# Reshaping a nanobody against a Tdi1 C-terminal domain protein

The target is an alphaproteobacterial protein containing the C-terminal domain of the type VI secretion immunity protein Tdi1. The site spans strands, loops and short helical stretches, mixing acidic side chains with hydrophobic ones. The binder is a 113-residue nanobody, numbered sequentially rather than by an antibody scheme.

Target sequence: MFETFRQNFPIESRAPTDGNPLLNTRIPGLNELLDSFGGASFKQGLYRIIRAQDLAAWNARVNLGFPEAAGRITCFGYDWQGTAFAVDSERLEEGQPGVLMFEPGTGEILEIPANIETFHDALVIENPDAALTANIYVEDWLASGGAQPAYDQCIGYKKPLFLGGEDDISNQELTDLEVYWHIMGQVMAKVKGLPPGTPVDLKGS

Starting nanobody: DVQLVESGGGLVQPGGSLRLSCAASESILRSRSMAWYRQGPGEQRELVAVINPFGIPTYADSVKGRFTISRDNAKNMVYLLMSNLRPEDTAVYYCNRRNGGPWGQGTQVTVSS

Modelled complex:
Amino acid sequence: MFETFRQNFPIESRAPTDGNPLLNTRIPGLNELLDSFGGASFKQGLYRIIRAQDLAAWNARVNLGFPEAAGRITCFGYDWQGTAFAVDSERLEEGQPGVLMFEPGTGEILEIPANIETFHDALVIENPDAALTANIYVEDWLASGGAQPAYDQCIGYKKPLFLGGEDDISNQELTDLEVYWHIMGQVMAKVKGLPPGTPVDLKGS
Amino acid sequence: DVQLVESGGGLVQPGGSLRLSCAASESILRSRSMAWYRQGPGEQRELVAVINPFGIPTYADSVKGRFTISRDNAKNMVYLLMSNLRPEDTAVYYCNRRNGGPWGQGTQVTVSS
């Protein structure tokens, strides 16, 4: 499994693992994905795969900003902007759990027409712009001399788009992944249900 | 700099149809969700339809079954096909990225007998 992914996404670095046994899940492809690629970074930080030891923290992190997903998802990867990818226990793609995309900077959840296997062996290879926002990363961020995020980093929005921030690299910065998700999650919780662009007071959050 | 230009609005009778068009850049269409919004007289701007980069649409309940959002990446276009129009659909319609700004001038749709 993941043979085409391995050929097109060579591992560029890997965060150390603690050597503990991999979670024995029944989610198709997840155990093999994390065993083979857990902690790996690809294509200058474009895409990263979660270490098995970090799964509980990632699920909790995403559930803070997107409480509607609680009990429904298991994260497996994230992109250069900190967008999280997870399997969805409530939807099938080609007979396996489908993939959801969680964007902390936009506040959006998107359904991806793939499962774990087809996400890695087809979609990120055939349409990296849609799946990973690769065109903006390569053509705008990196081309402007932007920093490559380490495993614990992402390129986050200075002002989130759901608060009226510009969707432009001038509104983006290298940031700590956990800090970014925490701040965006708290801001999302405060503004959920308001019209786009509504002024909000972030003091006391 | 993203240039979004809406067109295709007009005066139409109830039950009629219109197709709105939005010209957008190729790079944004490849990686971003695109949306149509509308703003009626004295109302706040509301989301009408979204199409994600994979071509999966989502609609507001008020337009479900009557409106169709689509994209044509070869022509750098996003469309909103509006069918079975009602007087309450009267508004200025705006195209943008999901959570985007600044806004263009939009295109007026008026549903009146």

Nothing here is measured: every structure and every effect on binding is predicted.

## 1. P53S

The predicted outcome of P53S is a large loss of engagement. Pro53, in CDR2, rests against target Ala130. Serine keeps that contact, and binder Arg32 even gains a hydrogen bond to target Gln81, so the contacts do not explain the loss. The proline ring may hold the loop in shape.

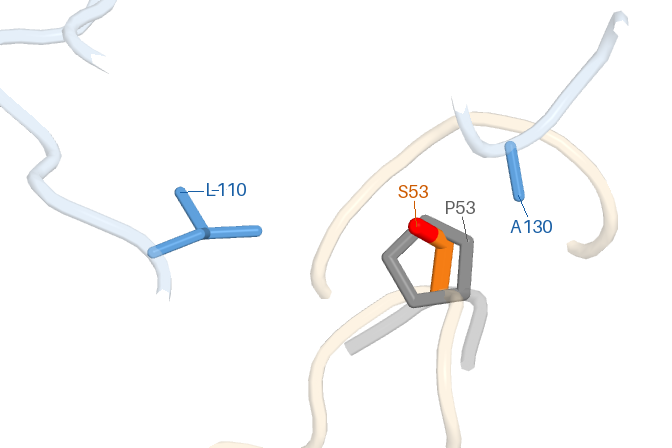
P53S beside target Leu110 and Ala130, with the old side chain gray, the new one orange and target residues blue. Only one of the repeated predictions is pictured each time, with dashes for its possible hydrogen bonds; a bond that most other predictions lack is treated as absent in the text.

## 2. S31D/N99H/G101A

With S31D/N99H/G101A, predicted affinity falls below the running best. In CDR1, Ser31 lies against target Thr133, whereas aspartate only grazes Asp129 and Ala130, and binder Arg30 loses its salt bridge to Asp129.

In CDR3, Asn99 hydrogen-bonds to target Glu108 and the Thr106 backbone. Histidine keeps the Glu108 bond and leans on Thr106, Leu161 and Phe162. Binder position 101 makes no lasting contact either way. The loosened CDR1 is a plausible cause, but the substitutions are not separated here.

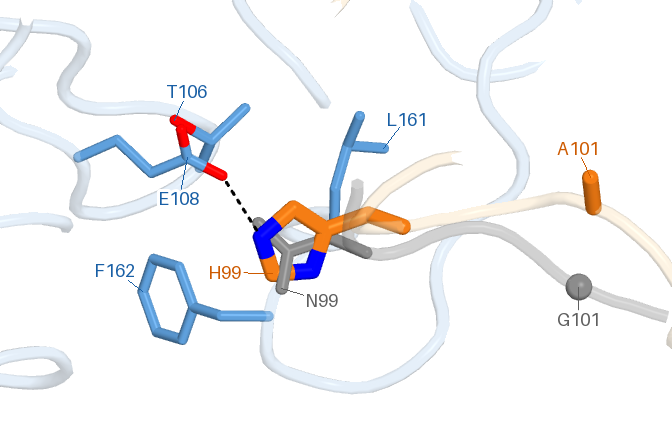
N99H and G101A with target Thr106, Glu108, Leu161 and Phe162.

## 3. R30H/S33Y/R97F

For this binder, R30H/S33Y/R97F is predicted to hinder binding severely. Arg30 in CDR1 pairs with target Asp129 and Glu139, and Arg97 in CDR3 with Asp167; neither replacement keeps those salt bridges. Tyr33 in CDR1 settles against target Glu108 and Leu110, which serine only brushes. That added packing probably cannot repay two positive charges lost on an acidic surface.

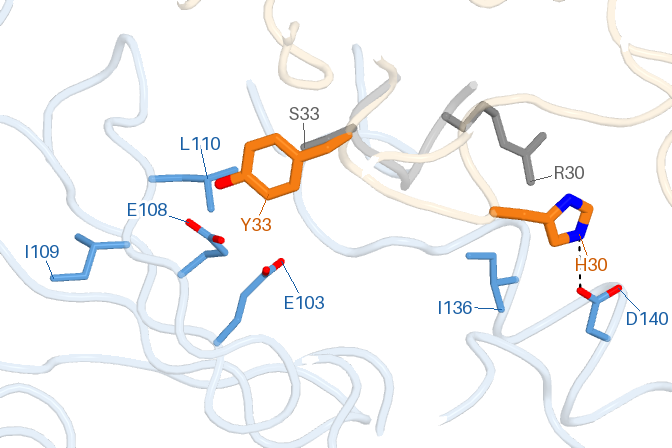
R30H and S33Y near target Glu108, Leu110, Ile136 and Asp140, with the old binder laid onto the new pose.

## 4. R32N/F54W/R98P

With R32N/F54W/R98P, predicted binding suffers badly, and no reliable complex emerges. In the running best, Arg32 of CDR1 bonds to target Tyr157 and Asp167, and Arg98 of CDR3 pairs with Glu108. Phe54 of CDR2 nestles among target Ile112, Pro113, Leu123, Ala130 and Ala131. The lost charges, a bulkier ring or a proline-constrained CDR3 could each be responsible.

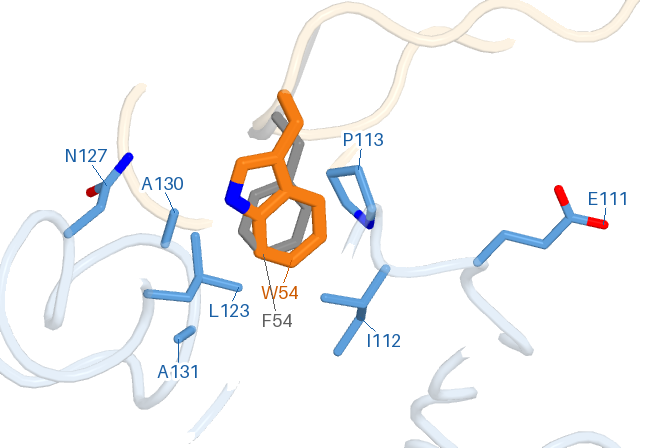
F54W among target Ile112, Pro113, Leu123, Ala130 and Ala131.

## 5. S31D

If the binder takes on S31D alone, its engagement will likely be greatly impaired. Serine's contact with target Thr133 gives way to a model with no trustworthy placement. A carboxylate is presumably costly to bury here, especially near target Asp129. Variant 2 carries the same aspartate and fares less badly, so its other substitutions may partly compensate.

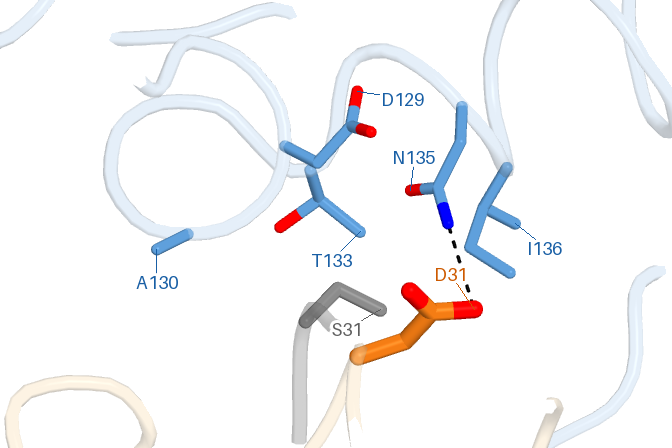
S31D near target Asp129, Ala130, Thr133 and Asn135.

## 6. S31R/N52M/F54L/R98K

The prediction places S31R/N52M/F54L/R98K far below the running best, with the docking left uncertain. Arginine puts a long chain where Ser31 meets target Thr133, and methionine replaces CDR2's Asn52, which skims target Leu110 and Glu111. Leucine offers the hydrophobic patch less surface than Phe54, while lysine keeps the charge that Arg98 presents to target Glu108. Crowding at position 31 is one possibility among several.

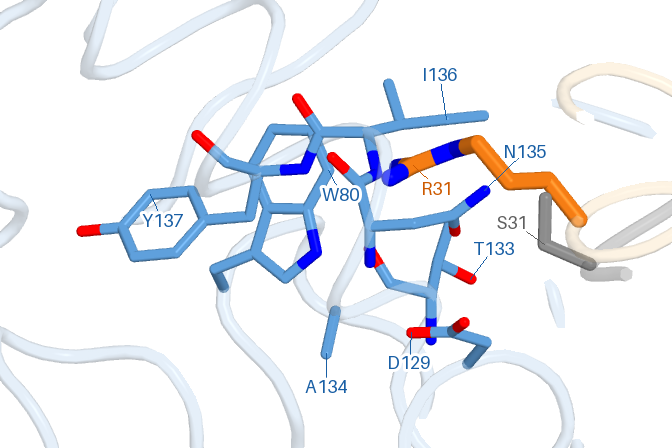
S31R near target Trp80, Asp129, Thr133 and Asn135, with the variant laid onto the earlier design's pose.

## 7. S31E/S33K/R98K/N99L

The computed outcome of S31E/S33K/R98K/N99L is a steep loss, without a credible binding mode. Glutamate brings bulk and negative charge to the position facing target Thr133. The lysines at 33 and 98 could in principle pair with target Glu108, but Leu99 cannot make asparagine's side-chain hydrogen bonds. The result fits a dislike of charge at position 31 without isolating it.

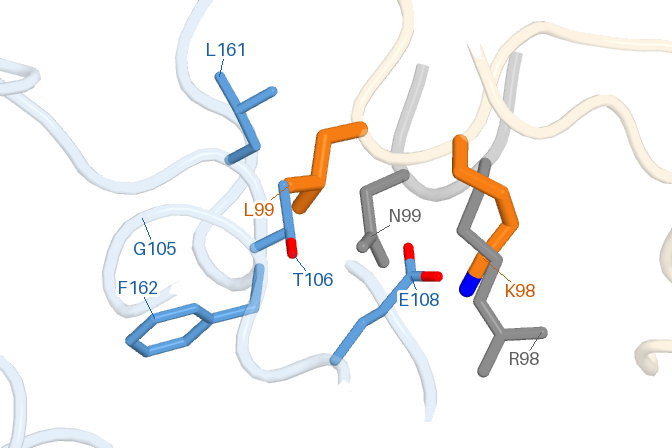
N99L and R98K near target Thr106, Glu108, Leu161 and Phe162, with the variant laid onto the earlier design's pose.

## 8. G101H

With G101H, predicted affinity stays about that of the running best, which remains the starting design. Binder Gly101, in CDR3, has no persistent partner, while histidine reaches target Gly164. Binder Asn52 gains a hydrogen bond to the target's Glu111 backbone, and Asn99 loses its bond to Glu108. These small changes may simply cancel.

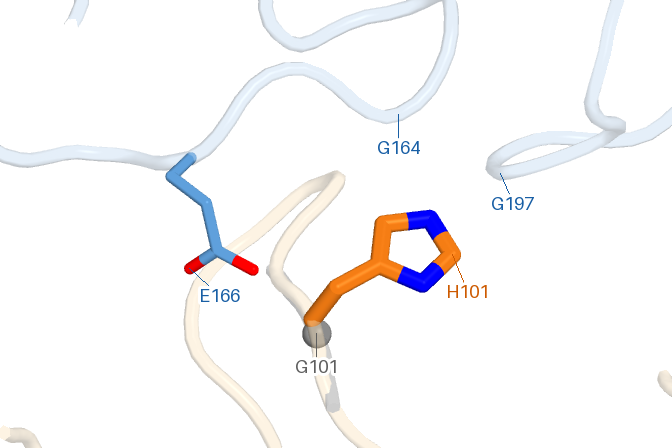
G101H with target Gly164, Glu166 and Gly197.

## 9. N52Y

For this binder, N52Y is expected to hinder binding sharply. Asn52 makes only glancing contact with target Leu110 and Glu111, yet with tyrosine the complex cannot be placed with confidence. A lightly touching residue need not have room to grow: the ring probably crowds the target strand and cannot reproduce the backbone hydrogen bond available to asparagine.

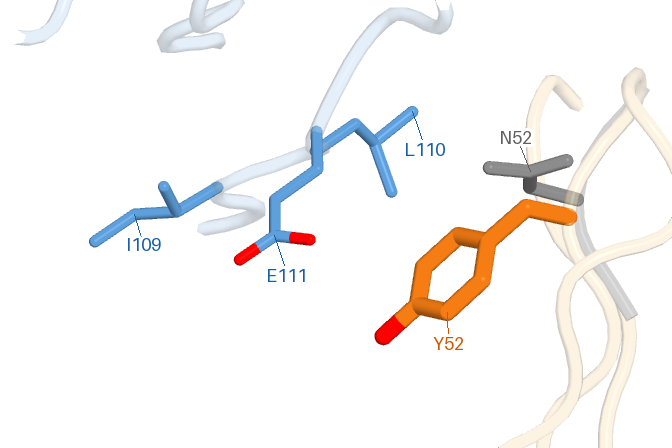
N52Y beside target Ile109, Leu110 and Glu111.

## 10. N99F

With N99F, predicted binding improves, and this variant becomes the running best. Asparagine's hydrogen bonds to target Thr106 and Glu108 are exchanged for a ring lying against both residues and Leu161. Binder Asn52 also bonds to the target's Glu111 backbone. Covering nonpolar surface seems to be worth more here than two polar bonds that must compete with water.

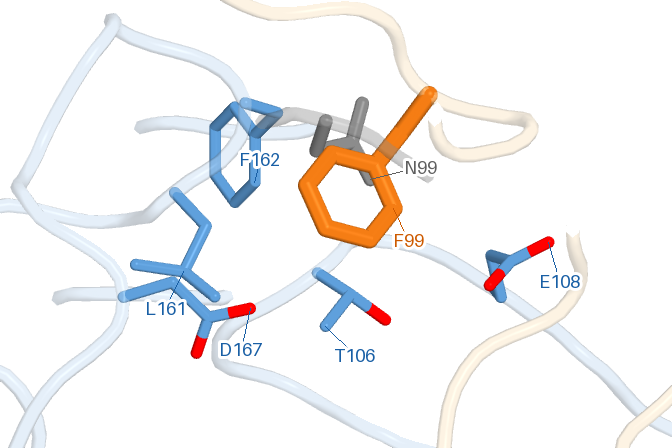
N99F with target Thr106, Glu108, Leu161, Phe162 and Asp167.

## 11. F99I

If the binder takes on F99I, its engagement will likely be impaired. Isoleucine touches the same target residues, Thr106, Glu108 and Leu161, but the nanobody shifts and Ser31 loses its packing against target Thr133. Hydrophobicity alone appears insufficient; a flat ring may seat the binder better than a smaller, branched chain. Phe99 stays.

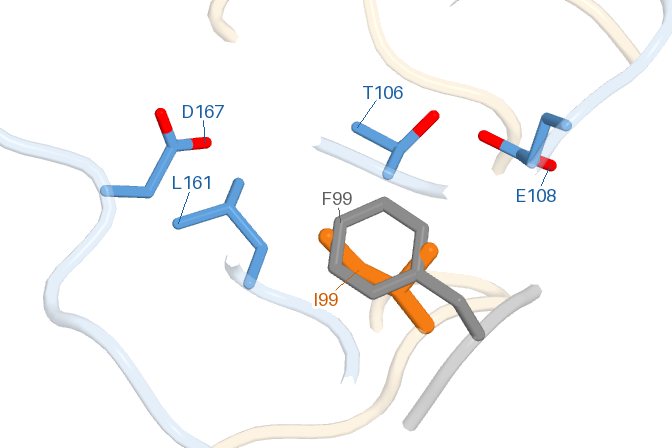
F99I with target Thr106, Glu108, Leu161 and Asp167.

## 12. S27R/R30H/R97Y/F99D

The prediction puts S27R/R30H/R97Y/F99D far below the running best. In CDR1, Arg27 turns serine's faint contact into salt bridges with target Glu139 and Asp140, while position 30 touches only lightly before and after. Tyr97 gives up the salt bridge to target Asp167, and Asp99 replaces the ring with a negative charge close to Glu108. The CDR3 losses probably outweigh the new ion pairs.

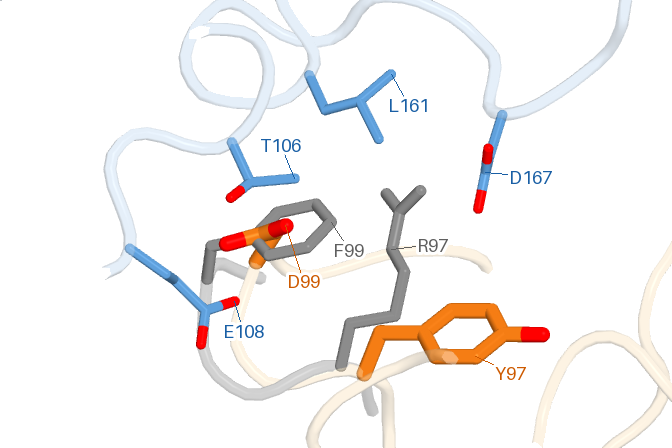
F99D and R97Y with target Thr106, Glu108, Leu161 and Asp167.

## 13. L29V/I56L/R98T/F99W

The predicted outcome of L29V/I56L/R98T/F99W is an improvement, making it the running best. Trp99 keeps phenylalanine's contacts and extends to target Phe162. Thr98 hydrogen-bonds to target Glu108, where arginine in the previous best only packs. In CDR2, Leu56 adds target Glu111 to isoleucine's contact with Pro113.

In CDR1, Val29 drops leucine's marginal contact with target Asp167, and Ser27 gains a hydrogen bond to target Asn135. No one substitution can be credited.

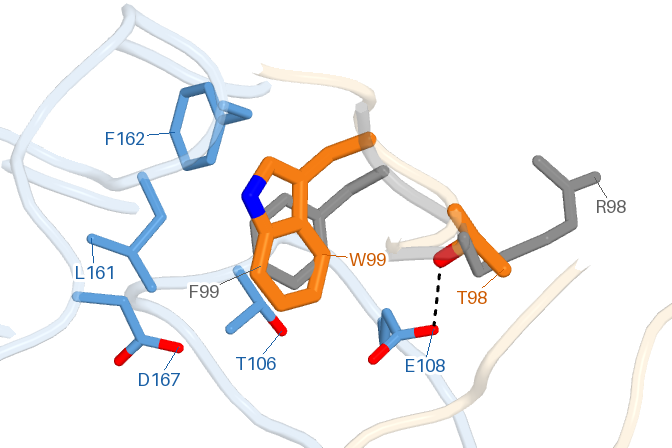
F99W and R98T with target Thr106, Glu108, Leu161, Phe162 and Asp167.

## 14. S31R/F54W/L56W

With S31R/F54W/L56W, computed affinity drops far below the running best, and no dependable pose is found. All three side chains grow at occupied positions: Ser31 hydrogen-bonds to target Thr133, Phe54 fills the patch around Ile112 and Leu123, and Leu56 lies on Glu111 and Pro113. Overcrowding is a reasonable inference, though its source is unresolved.

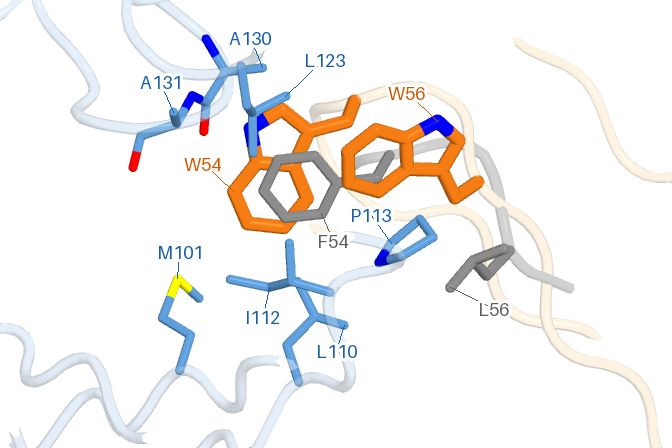
F54W and L56W near target Ile112, Pro113, Leu123, Ala130 and Ala131.

## 15. S31A/L56I/W99F

For this binder, S31A/L56I/W99F is predicted to help binding, and it becomes the running best. Ala31 still packs against target Thr133 but forgoes serine's hydrogen bond. Ile56 and Phe99 are reversions, giving up target Glu111 and Phe162 while keeping their other partners. The contacts do not explain the gain, although a small nonpolar residue at 31 may be easier to bury.

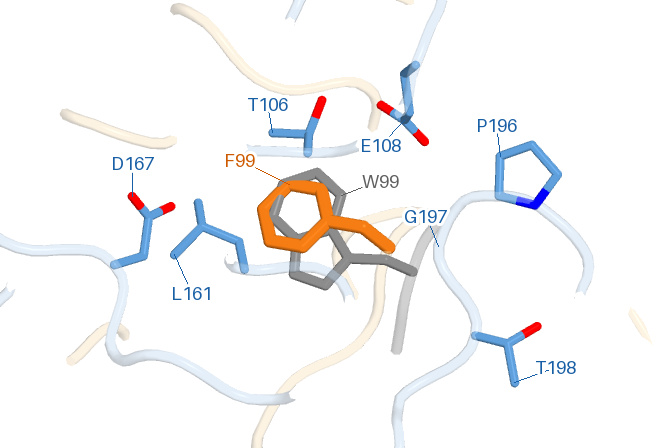
W99F with target Thr106, Glu108, Leu161 and Asp167.

## The final design and what this target wants

Variant 15 is the overall best, carrying L29V/S31A/R98T/N99F relative to the start. Its predicted binding is far better, and its interface is modelled with confidence.

Final nanobody: DVQLVESGGGLVQPGGSLRLSCAASESIVRARSMAWYRQGPGEQRELVAVINPFGIPTYADSVKGRFTISRDNAKNMVYLLMSNLRPEDTAVYYCNRTFGGPWGQGTQVTVSS

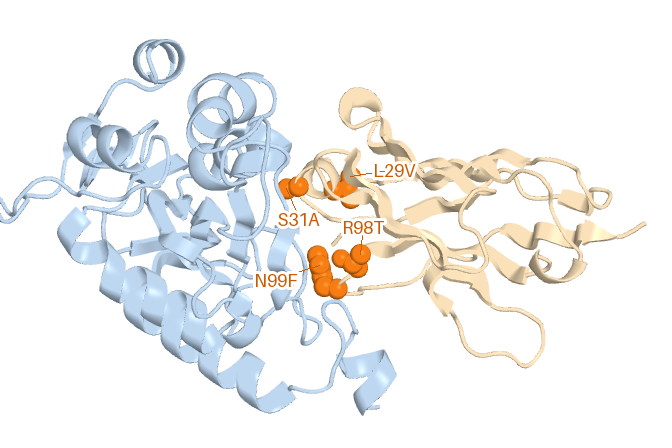
The final complex, with the target pale blue, the binder pale orange and side chains that differ from the start as orange spheres.

The predictions favor two aromatic anchors. Binder Phe54 sits among target Met101, Ile112, Pro113, Leu123, Ala130 and Ala131, flanked by the binder's Pro53 and Ile56. At position 99, a large ring covers target Thr106, Glu108 and Leu161; both phenylalanine and tryptophan appear in improved variants.

Around these, the models favor partners for the target's acids: binder Arg30 for Asp129, Arg32 and Arg97 for Asp167, and a hydrogen bond from Thr98 for Glu108. Binder Ser27 bonds to target Asn135, and Asn52 to the Glu111 backbone. Position 31, against target Thr133, is best kept small and uncharged.

The clearest things to avoid, each tested alone, are aspartate at 31, tyrosine at 52, serine at 53 and isoleucine in place of Phe99. Replacing Phe54, removing Arg32 or Arg97, and putting an acid at 99 also accompany large predicted losses, though only in combination with other substitutions.